The target is the preprotein translocase subunit SecB, from bacteria.

Target sequence: MASIGFKTYNFNHISYSKNKELDIENVDTFEVNSDFSAKVAFENEEAYIIMDCQIGNNKPNCPFIINMQLTGVFDIEYENDVEDKNSLKILLTQNAIAILYPYIRSLVSDLTSKANMFDTFIMPVVNVAKMMEENNRIEIVGLDKK

Starting antibody Fv, VH then VL, each chain numbered sequentially from its first residue: VH: QVQLQESGPGLVAPSQSLSITCTVSGFSLTENNVNWVRQPPGKGLEWLGMIDYNGVEFYNSALKSRLSISKDNSKSQVFLKMNSLHTDDTARYYCARSESYKLLYWGQGTTVTVSS VL: DIVLTQSPASLSASVGETVTITCRASGNLYILLAWYQQKQGKSPQLLVYYAKFLVDGVPSRFSGSGSGTQYSLKINSLQPDDFGSYYCQHLNLWTTFGGGTKLEIK

Folding the sequences together gives this model.
Amino acid sequence: MASIGFKTYNFNHISYSKNKELDIENVDTFEVNSDFSAKVAFENEEAYIIMDCQIGNNKPNCPFIINMQLTGVFDIEYENDVEDKNSLKILLTQNAIAILYPYIRSLVSDLTSKANMFDTFIMPVVNVAKMMEENNRIEIVGLDKK
Amino acid sequence: QVQLQESGPGLVAPSQSLSITCTVSGFSLTENNVNWVRQPPGKGLEWLGMIDYNGVEFYNSALKSRLSISKDNSKSQVFLKMNSLHTDDTARYYCARSESYKLLYWGQGTTVTVSS
Amino acid sequence: DIVLTQSPASLSASVGETVTITCRASGNLYILLAWYQQKQGKSPQLLVYYAKFLVDGVPSRFSGSGSGTQYSLKINSLQPDDFGSYYCQHLNLWTTFGGGTKLEIK
């Protein structure tokens, strides 16, 4: 039976900047898009989840651009069979991402609030893992090595 | 077929500006990230910067004050500008498409010589 | 920010030998490391990503390993086509390259 244990996380990169292309005089409402992707890498008894996130873009109706990269480190236990590997894959691509997403969501709120240039941006409560999976934004490496 | 090709001035005088164009084909700049990397003669690779598919720019911190990267999505072109050239800026300049920061597709590079 | 130190800077070896090139990082890369080969007068080519995964078409005599701050590229049974320069890269938004290792025929 596969299991994971959250060990630690690290933000490898955090940035916030105003969008220089913002056309404040001609924009009625702001539009802020988000892009997420994840890399899941297995190595022995550990797994690494690397999440990349960009909030905003350089379009004329977007006020800011945020970039983040977060690494989560998990202890893993599994048996070397197909059922346990499939279970582990689900745990890492869904449960582990769900553990990490609140850190990103909180930081985006803090950055936009502390910048105090525009209204605080609060990311929606969504299943980010499912959204990334449906758009082929999760890359998995290492599990195929048996 | 993915291709990148750099076009630059060849020879430039010190203190002037360098402009290099990367023309791409086989992929869209609205979906892909493009990097600039240089290599001085007989030396190693140095990453200069990247412009991502959203148009956000990232630069090597040591060179940031002299660099500007831009693109024109409709013309499939990415531009590198470097100001205040020194002879140490003599190098082969590459553009390269990345996926998750892996530089899978490279142009052939263009040599720029900074000399009086 | 992250500095990659490659060793050795240059290496001479004969066809058929096995060599190992190392890349040491100033901080934990979390396996986000790639290896490139550059033959004389050519553009670099990606060989290995995430420390140990070979790009399709790369011969199995190449292998990558490592974690944390220490990474290695091993080339078994060197072929004439393997001579050139090798670079490690931190796979990050602010990416960096190691200084390179020049592999020359003895």

Both the structures and the binding effects described here are computed estimates, and none has been tested by experiment.

**VH Phe58His**

In CDR-H2 of the starting design, the first reference, VH Phe58 lies against target Asn67. This substitution replaces its ring with the smaller, more polar ring of histidine. In the Phe58His variant, recognition of the target is predicted to be improved over the reference, and the mutant becomes the new reference. His58 itself only grazes target Gln54 and Asn67. Nearby, VH Asn54 gains a hydrogen bond to target Asp35, and VH Glu57 forms a salt bridge with target Lys20. A likely reason is that a polar ring suits these amide side chains better than a purely hydrophobic one.

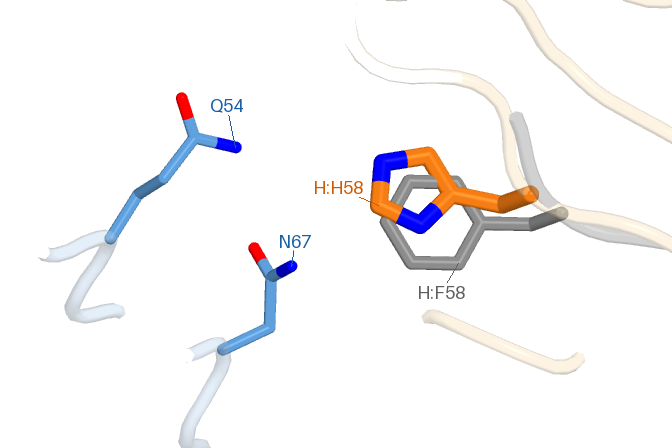
VH Phe58His, with target residues Gln54 and Asn67. Throughout, dashed lines are the polar contacts of just the one model drawn; some don't hold up in repeat predictions, and the text doesn't count them.

**VL Tyr30Leu**

VL Tyr30, in CDR-L1, rests against target Asn10, Thr71 and Val73. The substitution exchanges its aromatic ring for a shorter aliphatic chain. Of the two, the reference and the Tyr30Leu variant, the better predicted binder of the target is neither, and the reference stands. Leu30 still covers Asn10 and Thr71 but loses Val73, while VL Tyr50 picks up contact with target Ile50. Leucine is probably hydrophobic enough to do most of the tyrosine's work here.

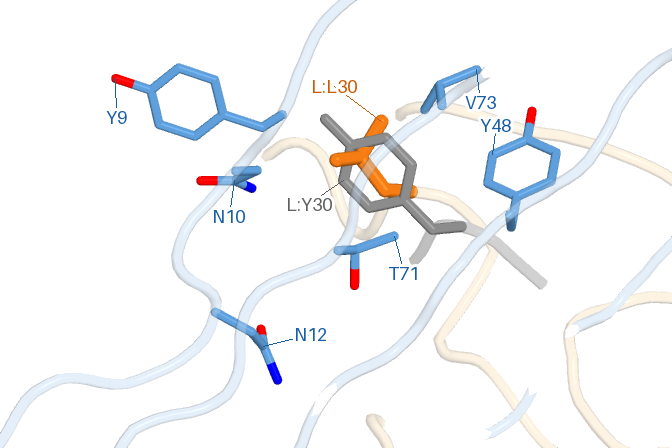
VL Tyr30Leu, with target residues including Asn10, Thr71 and Val73.

**VL Tyr49Phe**

VL Tyr49 is a framework residue whose side chain sits against target Val141. The substitution removes only its hydroxyl group. Against the target, Tyr49Phe makes for an unchanged binder by prediction, so the reference is kept. Phe49 touches Glu139 and Val141 lightly, and the backbone of VH Gly55 gains a hydrogen bond to target Asn58. The hydroxyl has no hydrogen bond to the target in the reference, which may be why its removal costs so little.

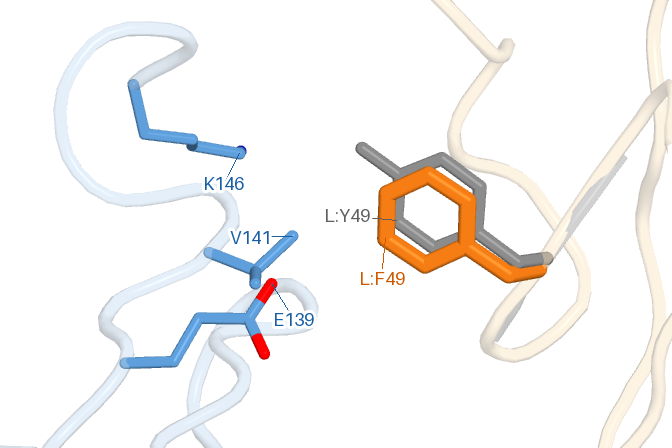
VL Tyr49Phe, with target residues Glu139, Val141 and Lys146.

**VH Asn54Thr/Gly55Ser**

Two neighbors in CDR-H2 change together. VH Asn54 hydrogen-bonds to target Asp35 and Gln54 and also lies against Gln54 and Asn57; VH Gly55 makes only slight contact with target Asn58. Should Asn54Thr/Gly55Ser be adopted, the target is expected to be held more weakly, and the reference is retained. Thr54 keeps the bond to Gln54 but loses the one to Asp35. Ser55 gains a backbone hydrogen bond to Asn58, and VL Tyr30 gains a hydrogen bond to target Asn10. The lost contact with Asp35 may explain the decline, though the pair does not show which substitution is responsible.

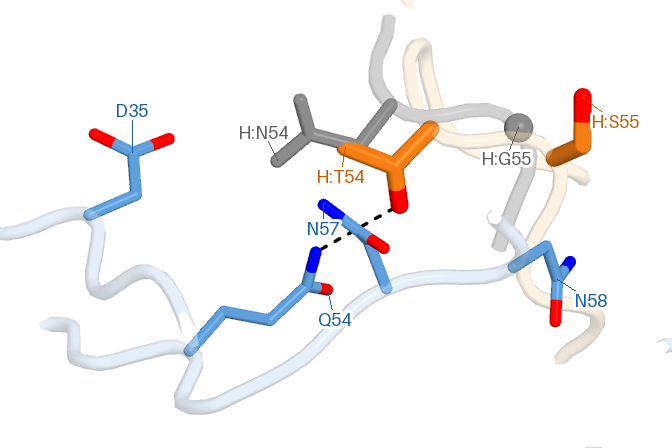
VH Asn54Thr/Gly55Ser, with target residues Asp35, Gln54, Asn57 and Asn58.

**VL Asn92Thr**

VL Asn92, in CDR-L3, brushes target Asn12, His13 and Gln69 without a defined hydrogen bond. The substitution brings in a smaller side chain that carries a hydroxyl and a methyl group. In the Asn92Thr variant, recognition of the target is predicted to be improved over the reference, and this mutant is carried forward as the new one. Thr92 hydrogen-bonds to Gln69, and the backbone of neighboring VL Leu91 does the same. VH Gly55 gains a backbone hydrogen bond to Asn58, and VL Tyr50 reaches Ile50, while the salt bridge between VH Lys102 and target Glu139 is lost. The new polar contacts at Gln69 plausibly outweigh that loss.

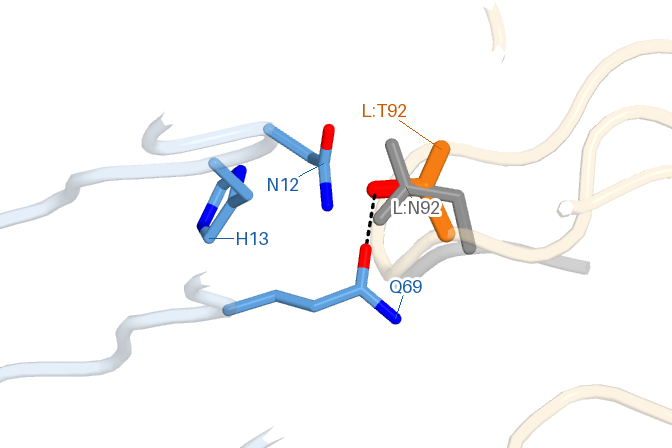
VL Asn92Thr, with target residues Asn12, His13 and Gln69.

**VH Asp52Asn**

VH Asp52, in CDR-H2, hydrogen-bonds to target Gln54. The substitution keeps its size and shape but removes its negative charge. Of the two, the reference and the Asp52Asn variant, the better predicted binder of the target is the reference, which therefore stays. Asn52 preserves the bond to Gln54, so the direct contact does not explain the result. The losses are next door: VH Tyr53 no longer lies against Asp35, and VH Asn54 gives up its hydrogen bonds to Asp35 and Gln54. The weakening probably comes from these neighbors, but the contacts do not show why they move.

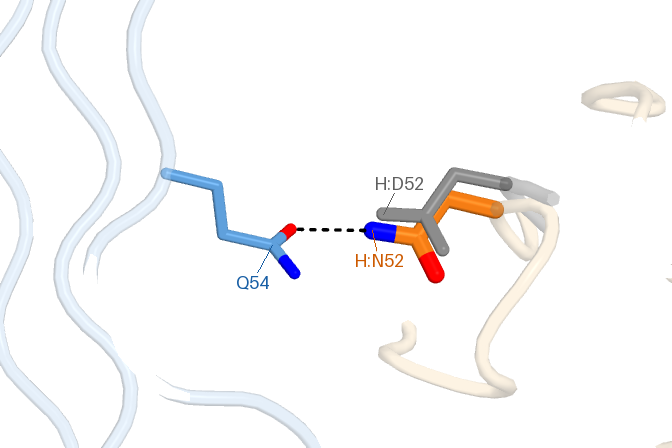
VH Asp52Asn, with target residue Gln54.

**VH Asn54Arg**

VH Asn54 hydrogen-bonds to target Asp35 and Gln54. The substitution puts a long, positively charged side chain in its place. Against the target, Asn54Arg makes for an unchanged binder by prediction, and the reference remains. Arg54 lies along Gln54 and Asn57, and its side chain hydrogen-bonds to Asn67 and to the backbone of Gly56. VH Tyr101 exchanges its hydrogen bond to target Asp52 for one to His13, and VL Tyr50 gains contact with Val141. VH Asp52 loses its bond to Gln54, and VH Glu57 its salt bridge with Lys20. Gains and losses appear to offset each other.

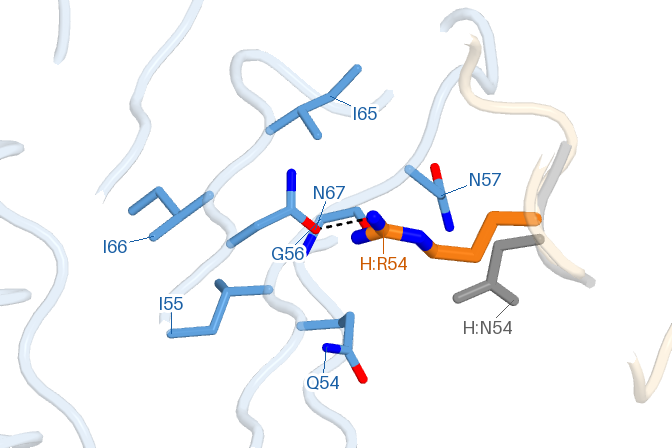
VH Asn54Arg, with target residues including Gln54, Gly56, Asn57 and Asn67.

**VH His58Phe**

This substitution restores the original phenylalanine in CDR-H2, now alongside VL Thr92. VH His58 makes only slight contact with target Gln54 and Asn67. Should His58Phe be adopted, the target is expected to be held more weakly, so the reference keeps histidine. Phe58 again covers Asn67, and VL Thr92 gains a hydrogen bond to His13. In exchange, the salt bridge from VH Glu57 to Lys20 disappears and VL Leu32 loses contact with Asn12; VH Glu99 also moves away from the like-charged target Glu139. As before, a hydrophobic ring seems a poor partner for this polar patch, even though it touches more of it.

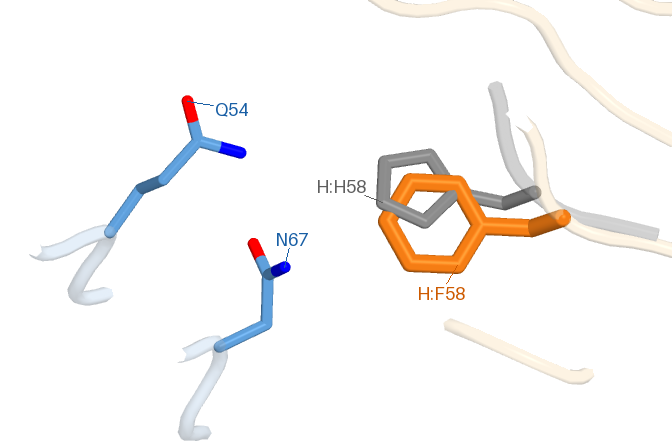
VH His58Phe, with target residues Gln54 and Asn67.

**VL Phe53Ile**

VL Phe53, in CDR-L2, covers target Val141 and Gly142. The substitution replaces the flat ring with a smaller, branched aliphatic chain. In the Phe53Ile variant, recognition of the target is predicted to be poorer than in the reference, which is retained. Ile53 only skims Gly142. VL Tyr50 shifts its contact from Ile50 to Val141, and VL Leu32 loses Asn12. Isoleucine is probably too small to cover the surface that phenylalanine fills.

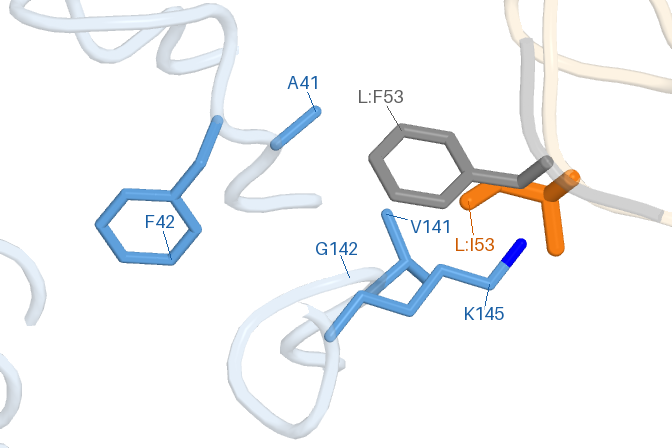
VL Phe53Ile, with target residues including Ala41, Val141, Gly142 and Lys145.

**VL Tyr50Phe**

VL Tyr50, also in CDR-L2, rests on target Lys39 and Ile50. The substitution removes its hydroxyl and leaves the ring. Of the two, the reference and the Tyr50Phe variant, the better predicted binder of the target is neither, and the reference stands. Phe50 makes the same contacts with Lys39 and Ile50. The aromatic ring appears to do the work here, since the hydroxyl has no hydrogen bond to the target in this reference.

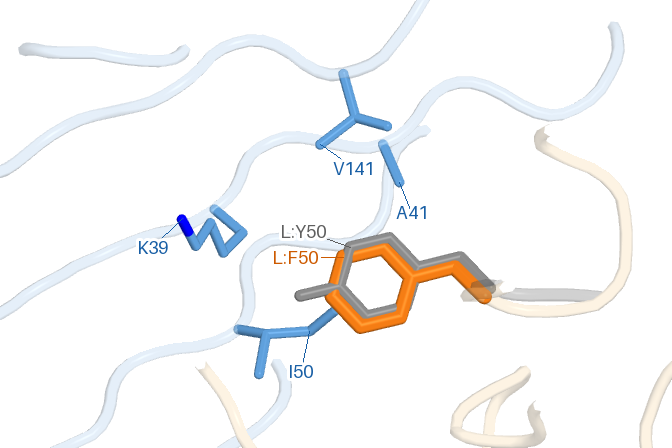
VL Tyr50Phe, with target residues Lys39, Ala41, Ile50 and Val141.

**VL Tyr30Val/Leu32Phe**

Two CDR-L1 residues change at once. VL Tyr30 lies against target Asn10, Thr71 and Val73, and VL Leu32 against Asn12 and Ile50. Against the target, Tyr30Val/Leu32Phe makes for a much worse binder by prediction, and the reference is unchanged. Val30 keeps only Asn10. Phe32 keeps its former contacts and spreads onto Gln69 and Thr71, but both hydrogen bonds to Gln69, from the Leu91 backbone and from Thr92, are lost. The larger ring may crowd out those bonds, although the paired change leaves each substitution's share unknown.

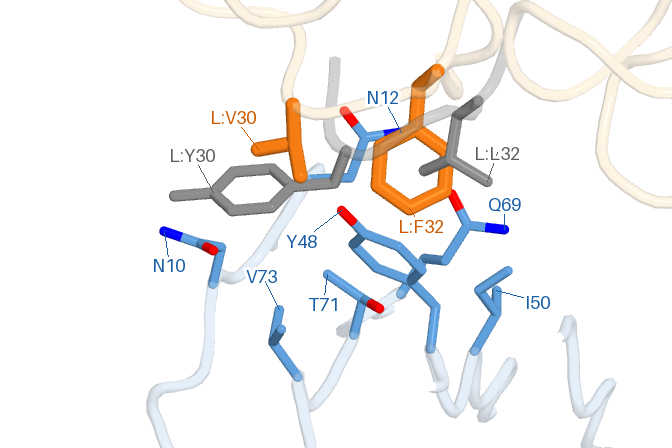
VL Tyr30Val/Leu32Phe, with target residues including Asn10, Ile50, Gln69, Thr71 and Val73.

**VH Glu99Asp/VL Lys52Ser**

One substitution falls in each chain. VH Glu99, in CDR-H3, sits near target Glu139, which has the same charge; VL Lys52, in CDR-L2, lies against target Glu43. Should Glu99Asp/Lys52Ser be adopted, the target is expected to be held more tightly, and the double mutant becomes the reference. Asp99 forms a salt bridge with target Lys39, though it remains near Glu139. Ser52 hydrogen-bonds to Glu43, and VL Tyr50 adds contact with Ala41. The salt bridge from VH Glu57 to Lys20 is lost. The new pairing of opposite charges at Lys39 is a plausible source of the gain, but the two substitutions are not tested apart.

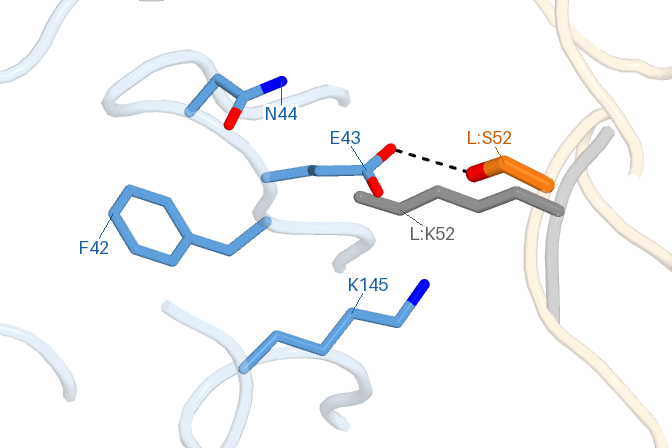
VL Lys52Ser from the double mutant, with target residues Phe42, Glu43, Asn44 and Lys145.

**VL Ile31Val/Phe53Tyr**

VL Ile31, in CDR-L1, lies against target Tyr48. VL Phe53 covers Ala41, Val141, Gly142 and Lys145. The first substitution trims a side chain, and the second adds a hydroxyl. In the Ile31Val/Phe53Tyr variant, recognition of the target is predicted to be poorer than in the reference, which stays in place. Val31 keeps Tyr48 and adds Glu43. The Tyr53 side chain hydrogen-bonds to the backbone of Phe42 but gives up Ala41 and Lys145, while VL Tyr50 gains Val141. The new bond may not repay the lost coverage, and the effects of the two substitutions cannot be separated.

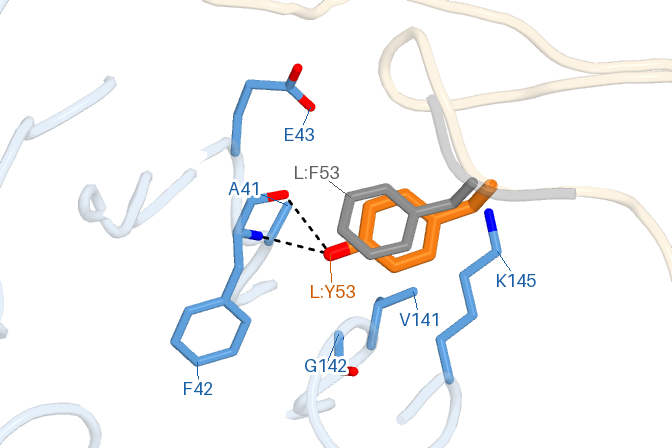
VL Phe53Tyr from the double mutant, with target residues including Ala41, Phe42, Val141, Gly142 and Lys145.

**VL Tyr30Trp**

VL Tyr30 now touches target Asn10, Tyr48, Thr71 and Val73. The substitution enlarges the aromatic side chain. Of the two, the reference and the Tyr30Trp variant, the better predicted binder of the target is neither, and the reference is kept. Trp30 reaches Thr8 and holds Asn10, Thr71 and Val73, but loses Tyr48. VH Lys102 also comes near the like-charged Lys39. The extra ring seems to trade one contact for another without a net gain.

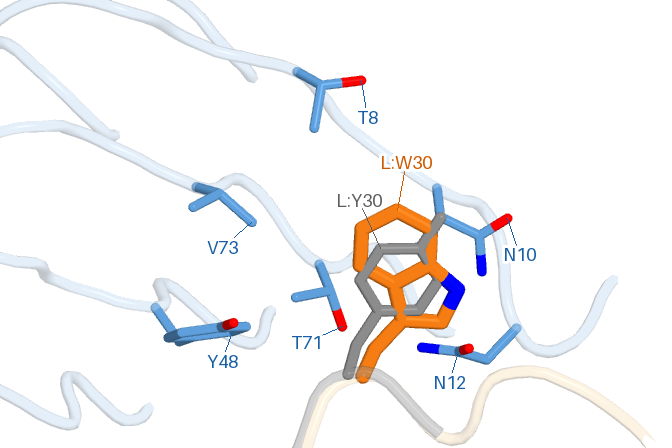
VL Tyr30Trp, with target residues including Thr8, Asn10, Tyr48, Thr71 and Val73.

**VH Asp99Val/VL Tyr50Lys**

VH Asp99 forms a salt bridge with target Lys39 and sits near Glu139. VL Tyr50 rests on Lys39, Ala41 and Ile50. One substitution removes a charge, and the other replaces a ring with a charged chain. Against the target, Asp99Val/Tyr50Lys makes for a much worse binder by prediction, and the reference holds. The model settles on no reliable placement for this mutant, so there are no new contacts to interpret. Losing the negative partner of Lys39 while bringing in another positive charge is a likely problem, but the pair does not divide the blame.

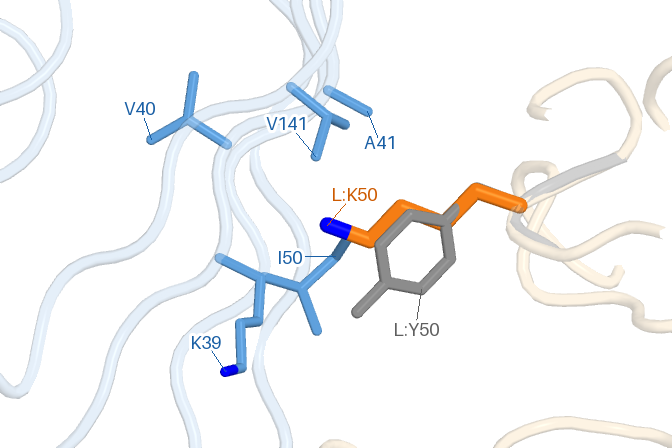
VL Tyr50Lys from the double mutant, laid onto the earlier design's pose, with target residues including Lys39, Ala41 and Ile50.

**VL Ile31Phe**

VL Ile31 lies against target Tyr48. The substitution puts a bulkier aromatic ring at this CDR-L1 position. Should Ile31Phe be adopted, the target is expected to be held more weakly, and the reference is not replaced. The binder shifts on the target, and Phe31 lands on Ala41 and Gly142 instead of Tyr48. VH Ser100 and Lys102 both engage Glu139, through a hydrogen bond and a salt bridge, and VH Asn54 touches Asn57. The salt bridge from VH Asp99 to Lys39 and the backbone bond from VH Gly55 to Asn58 are lost. The larger ring probably does not fit the original arrangement.

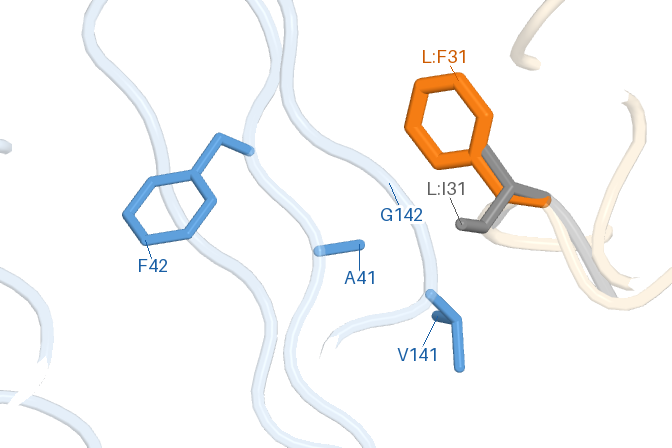
VL Ile31Phe, with the old binder laid onto the new pose and target residues Ala41, Phe42, Val141 and Gly142.

**Final design**

The overall best is the VH Glu99Asp/VL Lys52Ser mutant, which also carries VH Phe58His and VL Asn92Thr. It is predicted to bind far better than the starting design.

Final VH and VL: VH: QVQLQESGPGLVAPSQSLSITCTVSGFSLTENNVNWVRQPPGKGLEWLGMIDYNGVEHYNSALKSRLSISKDNSKSQVFLKMNSLHTDDTARYYCARSDSYKLLYWGQGTTVTVSS VL: DIVLTQSPASLSASVGETVTITCRASGNLYILLAWYQQKQGKSPQLLVYYASFLVDGVPSRFSGSGSGTQYSLKINSLQPDDFGSYYCQHLTLWTTFGGGTKLEIK

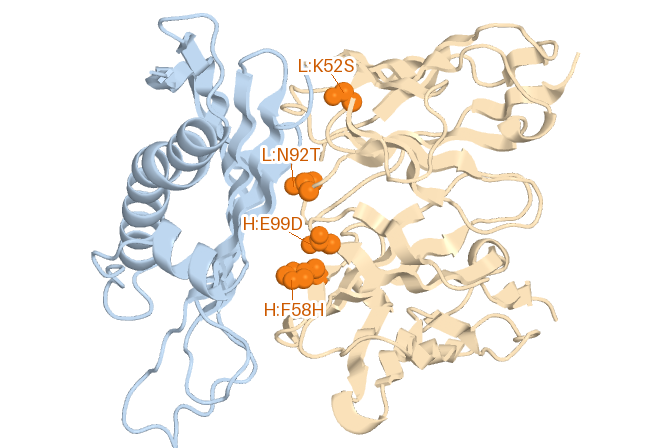
The whole final complex, with the target in pale blue, the binder in pale orange and the side chains that differ from the start as orange spheres.

**What this target wants from a binder**

The predictions favor a polar VH edge beside a largely hydrophobic VL surface. In CDR-H2, Asp52 is preferred to asparagine, and position 58 favors histidine over phenylalanine in both directions tested. Position 54 accepts asparagine or arginine; threonine there is tested only with Ser55, in a weaker pair. In CDR-H3, a short acid at position 99 can pair with target Lys39, although its benefit is not isolated from that of VL Ser52, which bonds to Glu43.

In VL, position 30 tolerates tyrosine, leucine or tryptophan, so broad hydrophobic contact seems to matter more than one exact shape. Position 31 favors isoleucine over phenylalanine, and position 50 works equally well with tyrosine or phenylalanine. Position 53 favors phenylalanine over isoleucine. Thr92 is favored for its hydrogen bond to Gln69.

The predictions advise against a hydrophobic ring at VH 58, a bulkier ring at VL 31 and a small aliphatic chain at VL 53. They also counsel caution over three pairs whose separate effects are unknown: Val30 with Phe32, Val31 with Tyr53, and VH Val99 with VL Lys50.